# Fitting a helical minibinder to thiamine-phosphate synthase

An acidic protein surface poses a chemical problem: its carboxylates are comfortable in water, so a binder that covers them must offer polar partners in return. This site on a clostridial thiamine-phosphate synthase places such acids beside nonpolar side chains and exposed backbone, each with different needs.

Target sequence: MIFRKEYLTLYAVTNRVHAVRESLYDQVKAALSGGVTCVQLREKYMDDDRFLEEAVKLRDLCHSFGVPLIVNDNVNVALEAGADGVHVGQEDADAGEIRKLAGRDFIIGVTAKTVEQAGRACDAGADYMGVGAVFPSPTKKGAIRITKEELRTICGSVDIPAVAIGGVNLENMAELKGCGMAGFAVVSAVFAADDVKAAAAALRGKAEEILREEEMFQEEK

Starting binder, 63 residues: EVSAADHLEFVENANKMNIKDLKKLLKGLEYLAKTSEDKEVFEFWAWVAKRIIRRKKKEEAAQ

This is the structural model for those sequences.
Amino acid sequence: MIFRKEYLTLYAVTNRVHAVRESLYDQVKAALSGGVTCVQLREKYMDDDRFLEEAVKLRDLCHSFGVPLIVNDNVNVALEAGADGVHVGQEDADAGEIRKLAGRDFIIGVTAKTVEQAGRACDAGADYMGVGAVFPSPTKKGAIRITKEELRTICGSVDIPAVAIGGVNLENMAELKGCGMAGFAVVSAVFAADDVKAAAAALRGKAEEILREEEMFQEEK
Amino acid sequence: EVSAADHLEFVENANKMNIKDLKKLLKGLEYLAKTSEDKEVFEFWAWVAKRIIRRKKKEEAAQ
């Protein structure tokens, strides 16, 4: 699948801890029905065979909505499952090596927390970057925080688009106006909600409102 | 040169093979992983073949 900036509008990242009353599959289906534009599958403690089975099922589900599936960290499972791409950290795999292996039609996202890291991701051939944590996150305590000014500086430093991540929810996402991100990554705001579909729809509407205002502002310059 | 679609095609074809043919394929892939300019591709395909063999052996043992 060829990367499109619009995939970043509302980027949902799974977390198995929120799959209590519903299966992860059903949560992703509800999020897709609500209008998420990209799904990242994140499993930290699953063996590769189980992870493969899950990735194949979620790929088919995401593709039925015309949405890409991104696999976190595990390039080999992503390729074996026929996922649309990967998201990796600075310590995982070299984005340049992933590009050589997977080719141009494979989406590569890289975490960037500094201008230097954003530059390396861009030079290595990443399609997008995840920039965070922009807010306190109940999921990942102790994560390095990024100020709004830092987010703006990182987004402006390279030509690849950014998705803002970490603690993003319906109440705080408007605070990121003017930072230049292309979209918002959400975890608990969608998957911990009582009604995952409705939460995704509200977040999607808010994301589009913010991004339209960003676009109008840049065009007037 | 190899694309994500080529990898998926390899995976789909390998899953259709029996264990005997997969073992022959794996030997060839391991040779190419050591001798080819595209060693990373053949390393990945060998990794897939090993996993498919393991899964097919488990299926036989469960019958």

Every structure and outcome here is computed, and none comes from a binding experiment.

Initially, the binder's first helix sets Ala4 against the target's Ala102 and Phe106, His7 against Leu79, Leu8 against Gly82 and Val11 against Glu80. From its third helix, Phe44 rests on the target's Asn76 and Leu79, Trp47 on Asn76 and Val48 on Glu80, while Arg51 and Arg55 form salt bridges with Asp49 and Glu80.

Each round tests substitutions on the best design so far, the incumbent. Substitutions always refer to the binder.

## Round 1: V11I

V11I is predicted to diminish binding sharply. Isoleucine packs on the target's Glu80 as valine does, but binder Arg51 loses its packing on Asp48, and Arg55 its salt bridge to Asp49. The extra carbon may crowd the interface enough to displace the third helix.

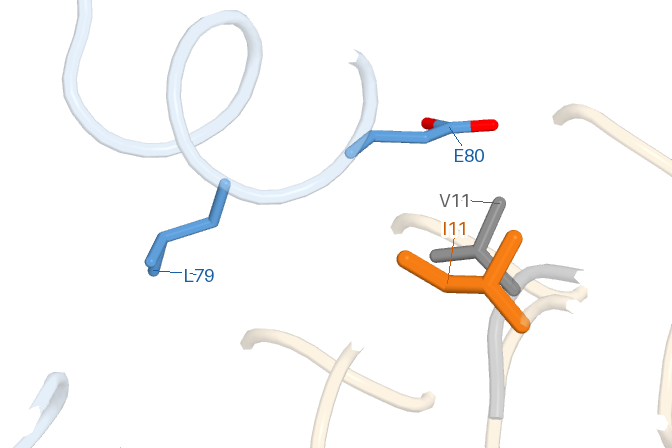
V11I beside target Leu79 and Glu80, with the old side chain gray, the new one orange and target residues blue. Dashes in these pictures mark polar contacts in a single prediction; some don't hold up in repeat predictions, and the text doesn't count them.

## Round 2: A4T

A4T is inferior by the score. Threonine keeps alanine's backbone hydrogen bond to target Ala102 and its packing on Phe106, and adds hydrogen bonding and packing with Asp105. These gains do not explain the decline; perhaps a branched side chain fits poorly at this close approach.

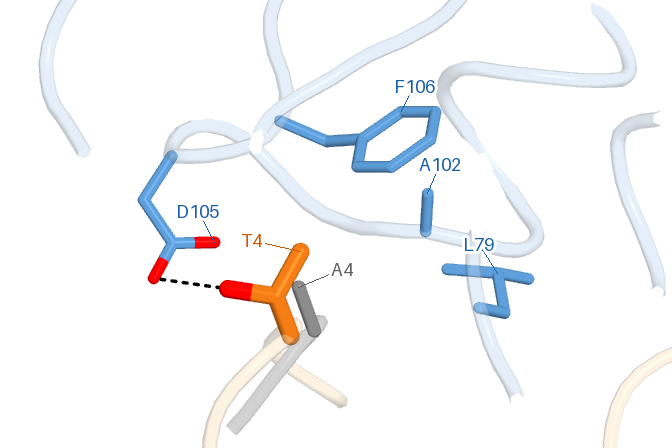
A4T with target Leu79, Ala102, Asp105 and Phe106.

## Round 3: F44Y/R51A

The predicted effect of F44Y/R51A is strongly negative, and the binder cannot be placed with confidence. Tyrosine adds a hydroxyl to the ring that lay on target Asn76 and Leu79, while alanine removes a charge that paired with Asp49 and Glu80. Either could be responsible.

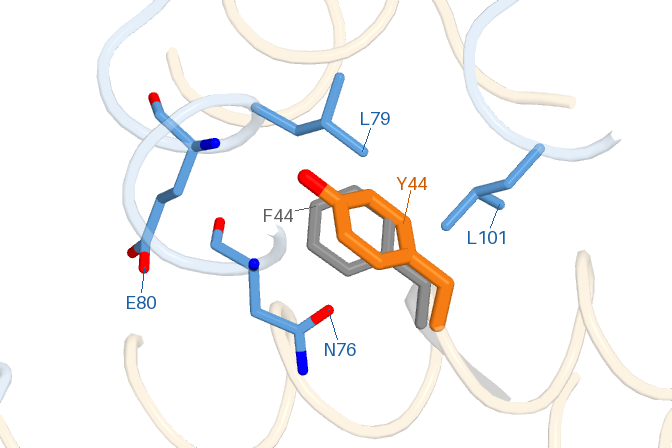
F44Y overlaid on the incumbent's pose, with target Asn76, Leu79, Glu80 and Leu101.

## Round 4: V11I/W47K/R51K

V11I/W47K/R51K underperforms badly in silico. Ile11 still meets the target's Glu80, but Lys47 only grazes Asn76, where tryptophan packed. Lys51 preserves the salt bridges to Asp49 and Glu80 without arginine's contacts to Asp48, and binder Arg55 loses its ion pairs. Since V11I is costly alone, the lysines' share is unknown.

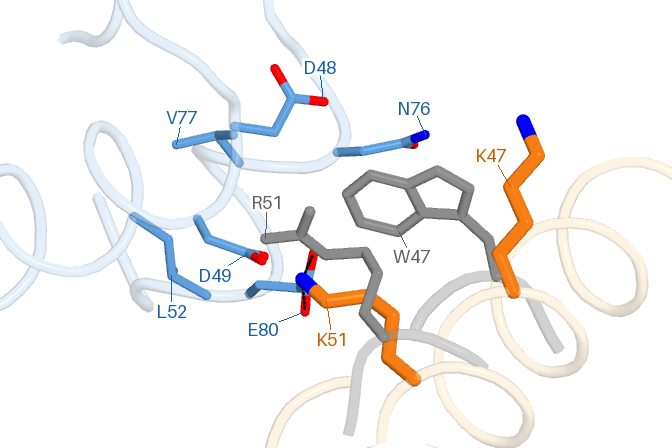
R51K and W47K among target Asp48, Asp49, Leu52, Asn76, Val77 and Glu80.

## Round 5: V11I/W47K/R54K

V11I/W47K/R54K is expected to hurt considerably. Ile11 and Lys47 behave as before, and Lys54 brushes target Asp49, where arginine had no lasting contact. Binder Arg51 shifts its packing from Asp48 to Leu52 and Glu80, and Arg55 again loses its salt bridges. Keeping arginine at 51 does not rescue the V11I/W47K pairing.

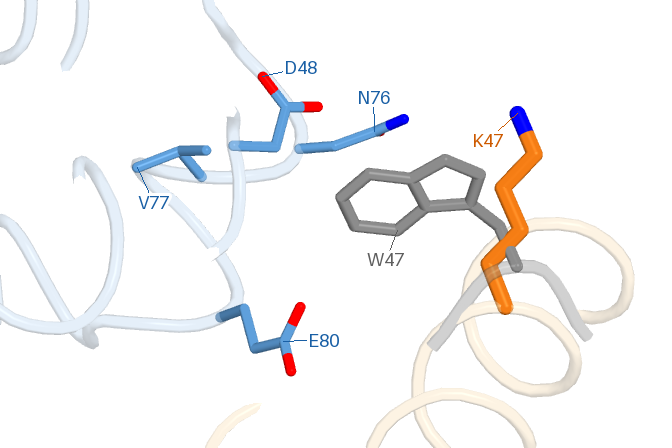
W47K with target Asp48, Asn76, Val77 and Glu80.

## Round 6: S3T

S3T is predicted to boost binding, and becomes the incumbent. Serine, in the binder's N-terminal loop, skims target Ala102; threonine also reaches lightly to Gly103. Its added methyl may steady the loop, though such faint contacts offer little explanation.

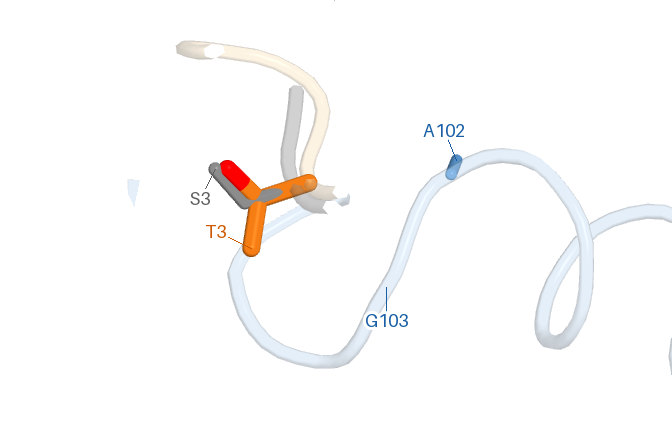
S3T near target Ala102 and Gly103.

## Round 7: F44G

F44G is far inferior by the score, with no reliable pose. Here position 44 changes alone, losing the ring that covered target Asn76 and Leu79. That packing probably anchors the third helix, although glycine may also weaken the helix itself.

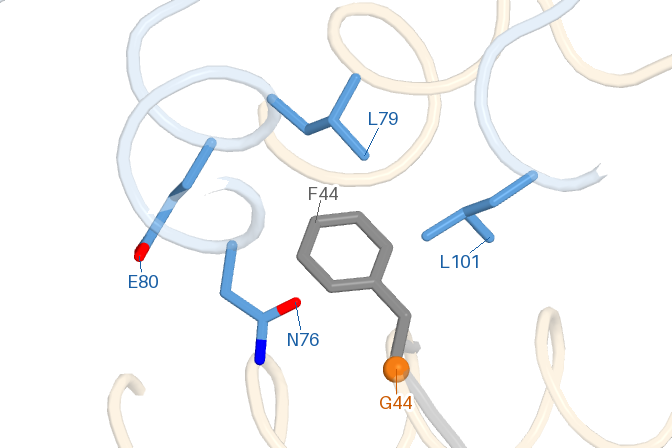
F44G superimposed on the incumbent's pose, with target Asn76, Leu79, Glu80 and Leu101.

## Round 8: A5S/A49V

The predicted effect of A5S/A49V is positive, and both substitutions carry forward. Alanine at 5 had no stable contact, whereas serine hydrogen-bonds to target Asp105, with backbone participating too. Binder position 49 stays clear of the target, but neighboring Val48 regains its packing on Glu80. A hydroxyl suits an exposed carboxylate, though the credit cannot be divided between the substitutions.

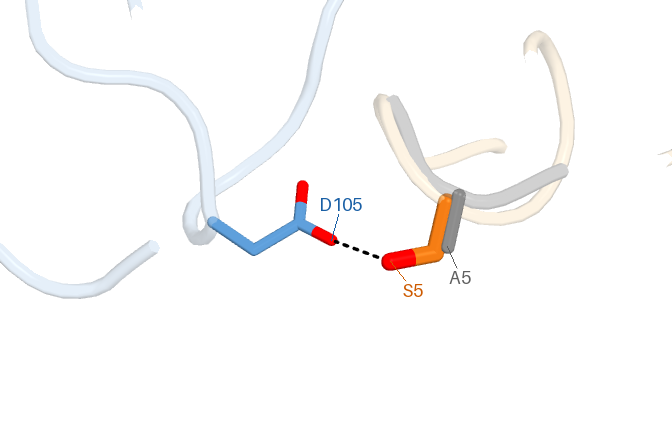
A5S beside target Asp105.

## Round 9: F44Q/R51M

F44Q/R51M is expected to hurt greatly, and the docking becomes uncertain. Glutamine puts a polar amide where the ring met target Asn76 and Leu79. Methionine retains much of arginine's length but cannot form ion pairs with Asp49 and Glu80. As in round 3, the two losses are entangled.

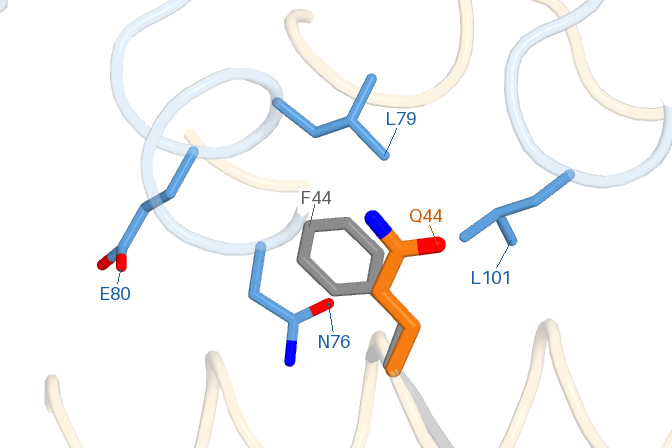
F44Q laid onto the incumbent's pose, with target Asn76, Leu79, Glu80 and Leu101.

## Round 10: A4L/F44Q/W47V

In silico, A4L/F44Q/W47V underperforms by a wide margin. Leu4 holds on to target Ala102 and Phe106 but lacks the backbone hydrogen bond that Ala4 now makes to Asp105. Gln44 packs on Asn76 and Leu79 and adds hydrogen bonds to Asn76, while Val47 loses tryptophan's contact there. Binder Arg51 moves its packing from Asp48 to Glu80, and Arg55 loses its salt bridges. The new hydrogen bonds apparently cannot offset all this.

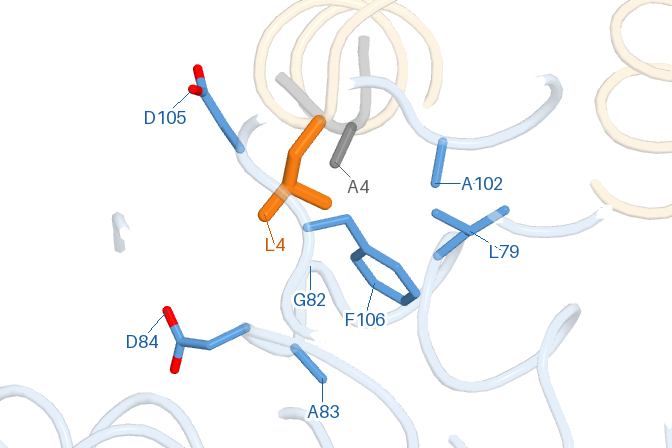
A4L amid target Leu79, Gly82, Ala83, Asp84, Ala102, Asp105 and Phe106.

## Round 11: V2A

V2A is predicted to diminish binding markedly. Both valine and alanine sit in glancing contact with target Leu101, Ala102 and Gly103, so the contacts leave this result unexplained.

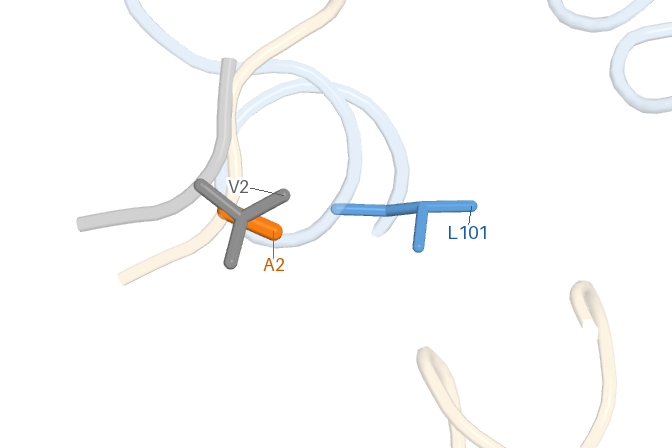
V2A next to target Leu101.

## Round 12: V11R/V41L

By the score, V11R/V41L is much inferior. Arg11 adds a salt bridge to the packing on target Glu80, and Leu41 rests on Leu101, which valine only skimmed. Binder Phe44 also reaches Leu101, and Trp47 engages Asp48. However, binder Ala4 loses its hold on Ala102 and Phe106, and His7 leaves Leu79, suggesting that the first helix is pried away.

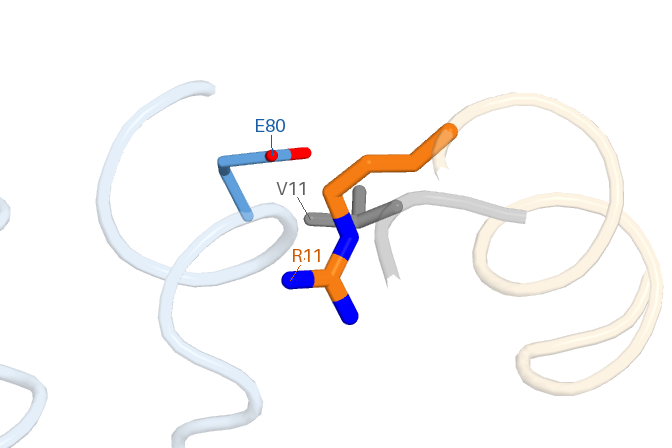
V11R beside target Glu80.

## Round 13: T3R/W47Y/R51H

T3R/W47Y/R51H has a severely negative predicted effect and yields no dependable pose. Arginine brings bulk to a loop position that lightly touched target Ala102, Gly103 and Asp105, and tyrosine shrinks the ring that lay on Asn76. Histidine, short and mostly neutral, is a poor stand-in for arginine at Asp49 and Glu80. No single cause can be assigned.

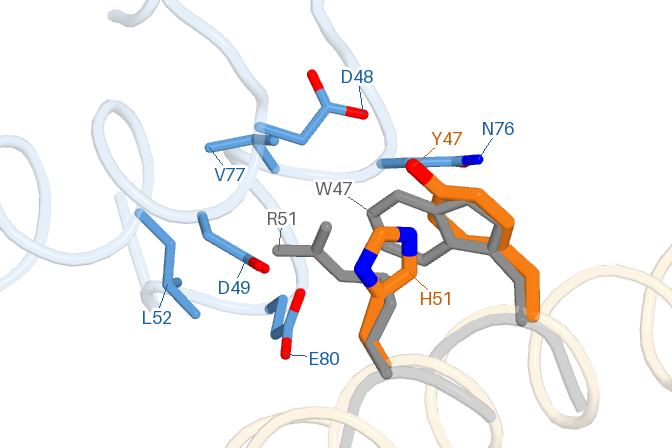
R51H and W47Y overlaid on the incumbent's pose, with target Asp48, Asp49, Leu52, Asn76, Val77 and Glu80.

## Round 14: V11R

V11R alone underperforms heavily in silico, so the setback in round 12 does not require V41L. The salt bridge to target Glu80 forms again, and binder Trp47 gains contacts with Asp48 and Val77. Yet Ala4 again loses its hold on Ala102 and Phe106, and Leu8 lifts off Gly82. Together with V11I, this suggests that position 11 has little room beyond valine, even for a complementary charge.

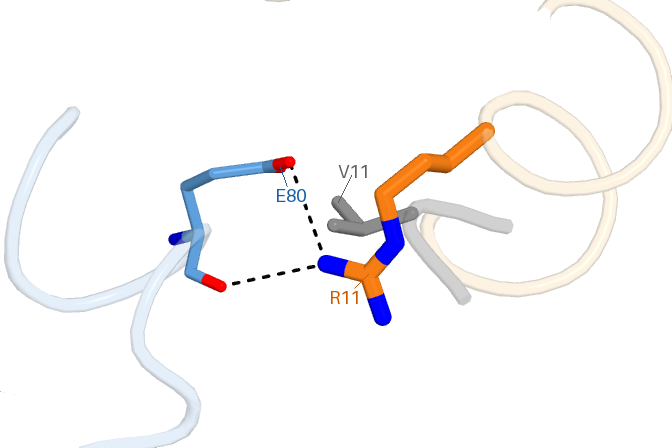
V11R as a lone substitution, with target Glu80.

## Round 15: E1Q/Y31E/W45R

E1Q/Y31E/W45R outperforms the incumbent in silico and replaces it. Glutamate at position 1 had no steady partner, whereas glutamine hydrogen-bonds to the backbone of target Lys100 and packs on Gly103. Binder Thr3 also settles onto Asp105. Positions 31 and 45, in the second and third helices, make no persistent target contact before or after. The amide's ability to donate a hydrogen bond is a plausible cause, but the other substitutions could act through the binder's fold.

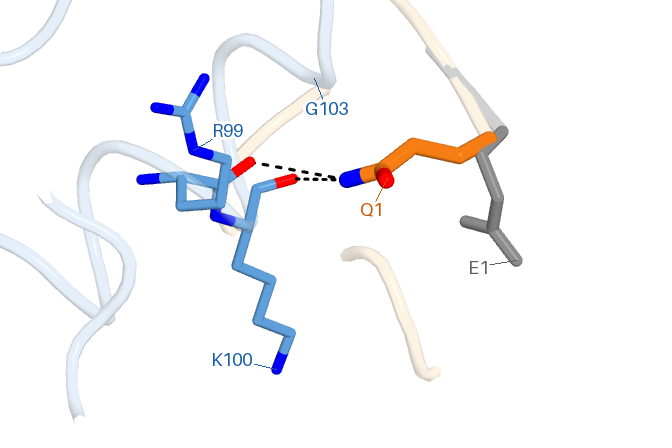
E1Q near target Arg99, Lys100 and Gly103.

## The resulting design

The round 15 design is the best overall, combining E1Q/S3T/A5S/Y31E/W45R/A49V. It is far superior to the start by the score, and its interface is predicted with confidence.

Final sequence: QVTASDHLEFVENANKMNIKDLKKLLKGLEELAKTSEDKEVFEFRAWVVKRIIRRKKKEEAAQ

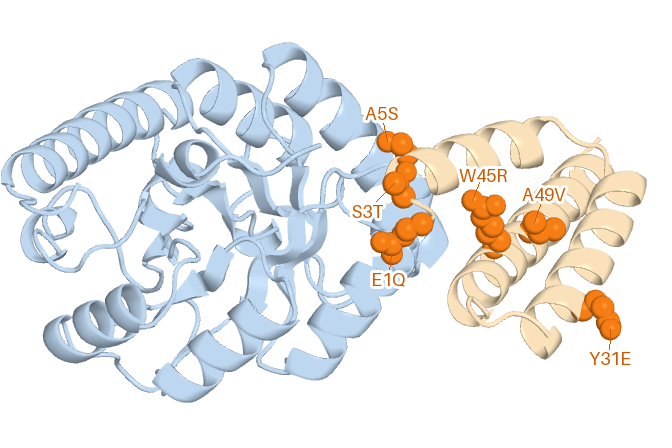
The final complex, with the target pale blue, the binder pale orange and substituted side chains as orange spheres.

## What this target wants from a binder

The predictions favor keeping the helical contacts and refining the N-terminal edge. In the binder's first helix, that means a small Ala4 against target Ala102 and Phe106, and a compact Val11 against Glu80. His7 and Leu8 support this face, but are untested.

In the third helix, the favored arrangement has Phe44 covering target Asn76 and Leu79, with Trp47 and Val48 alongside. Arg51 and Arg55 supply positive charge to Asp49 and Glu80, and Arg54 also pairs with Asp49 in the final model. Evidence for Trp47 and Arg51 is indirect, since neither is changed alone.

At the N-terminus, the models prefer valine at 2 and threonine at 3. Neutral hydrogen-bond donors at 1 and 5, facing the target's Lys100 backbone and Asp105, appear in improved designs, though only alongside other substitutions.

The computed results argue against enlarging positions 4 or 11, trimming Val2 or removing the Phe44 ring. They also warn against accepting a new hydrogen bond or salt bridge without checking what it displaces elsewhere.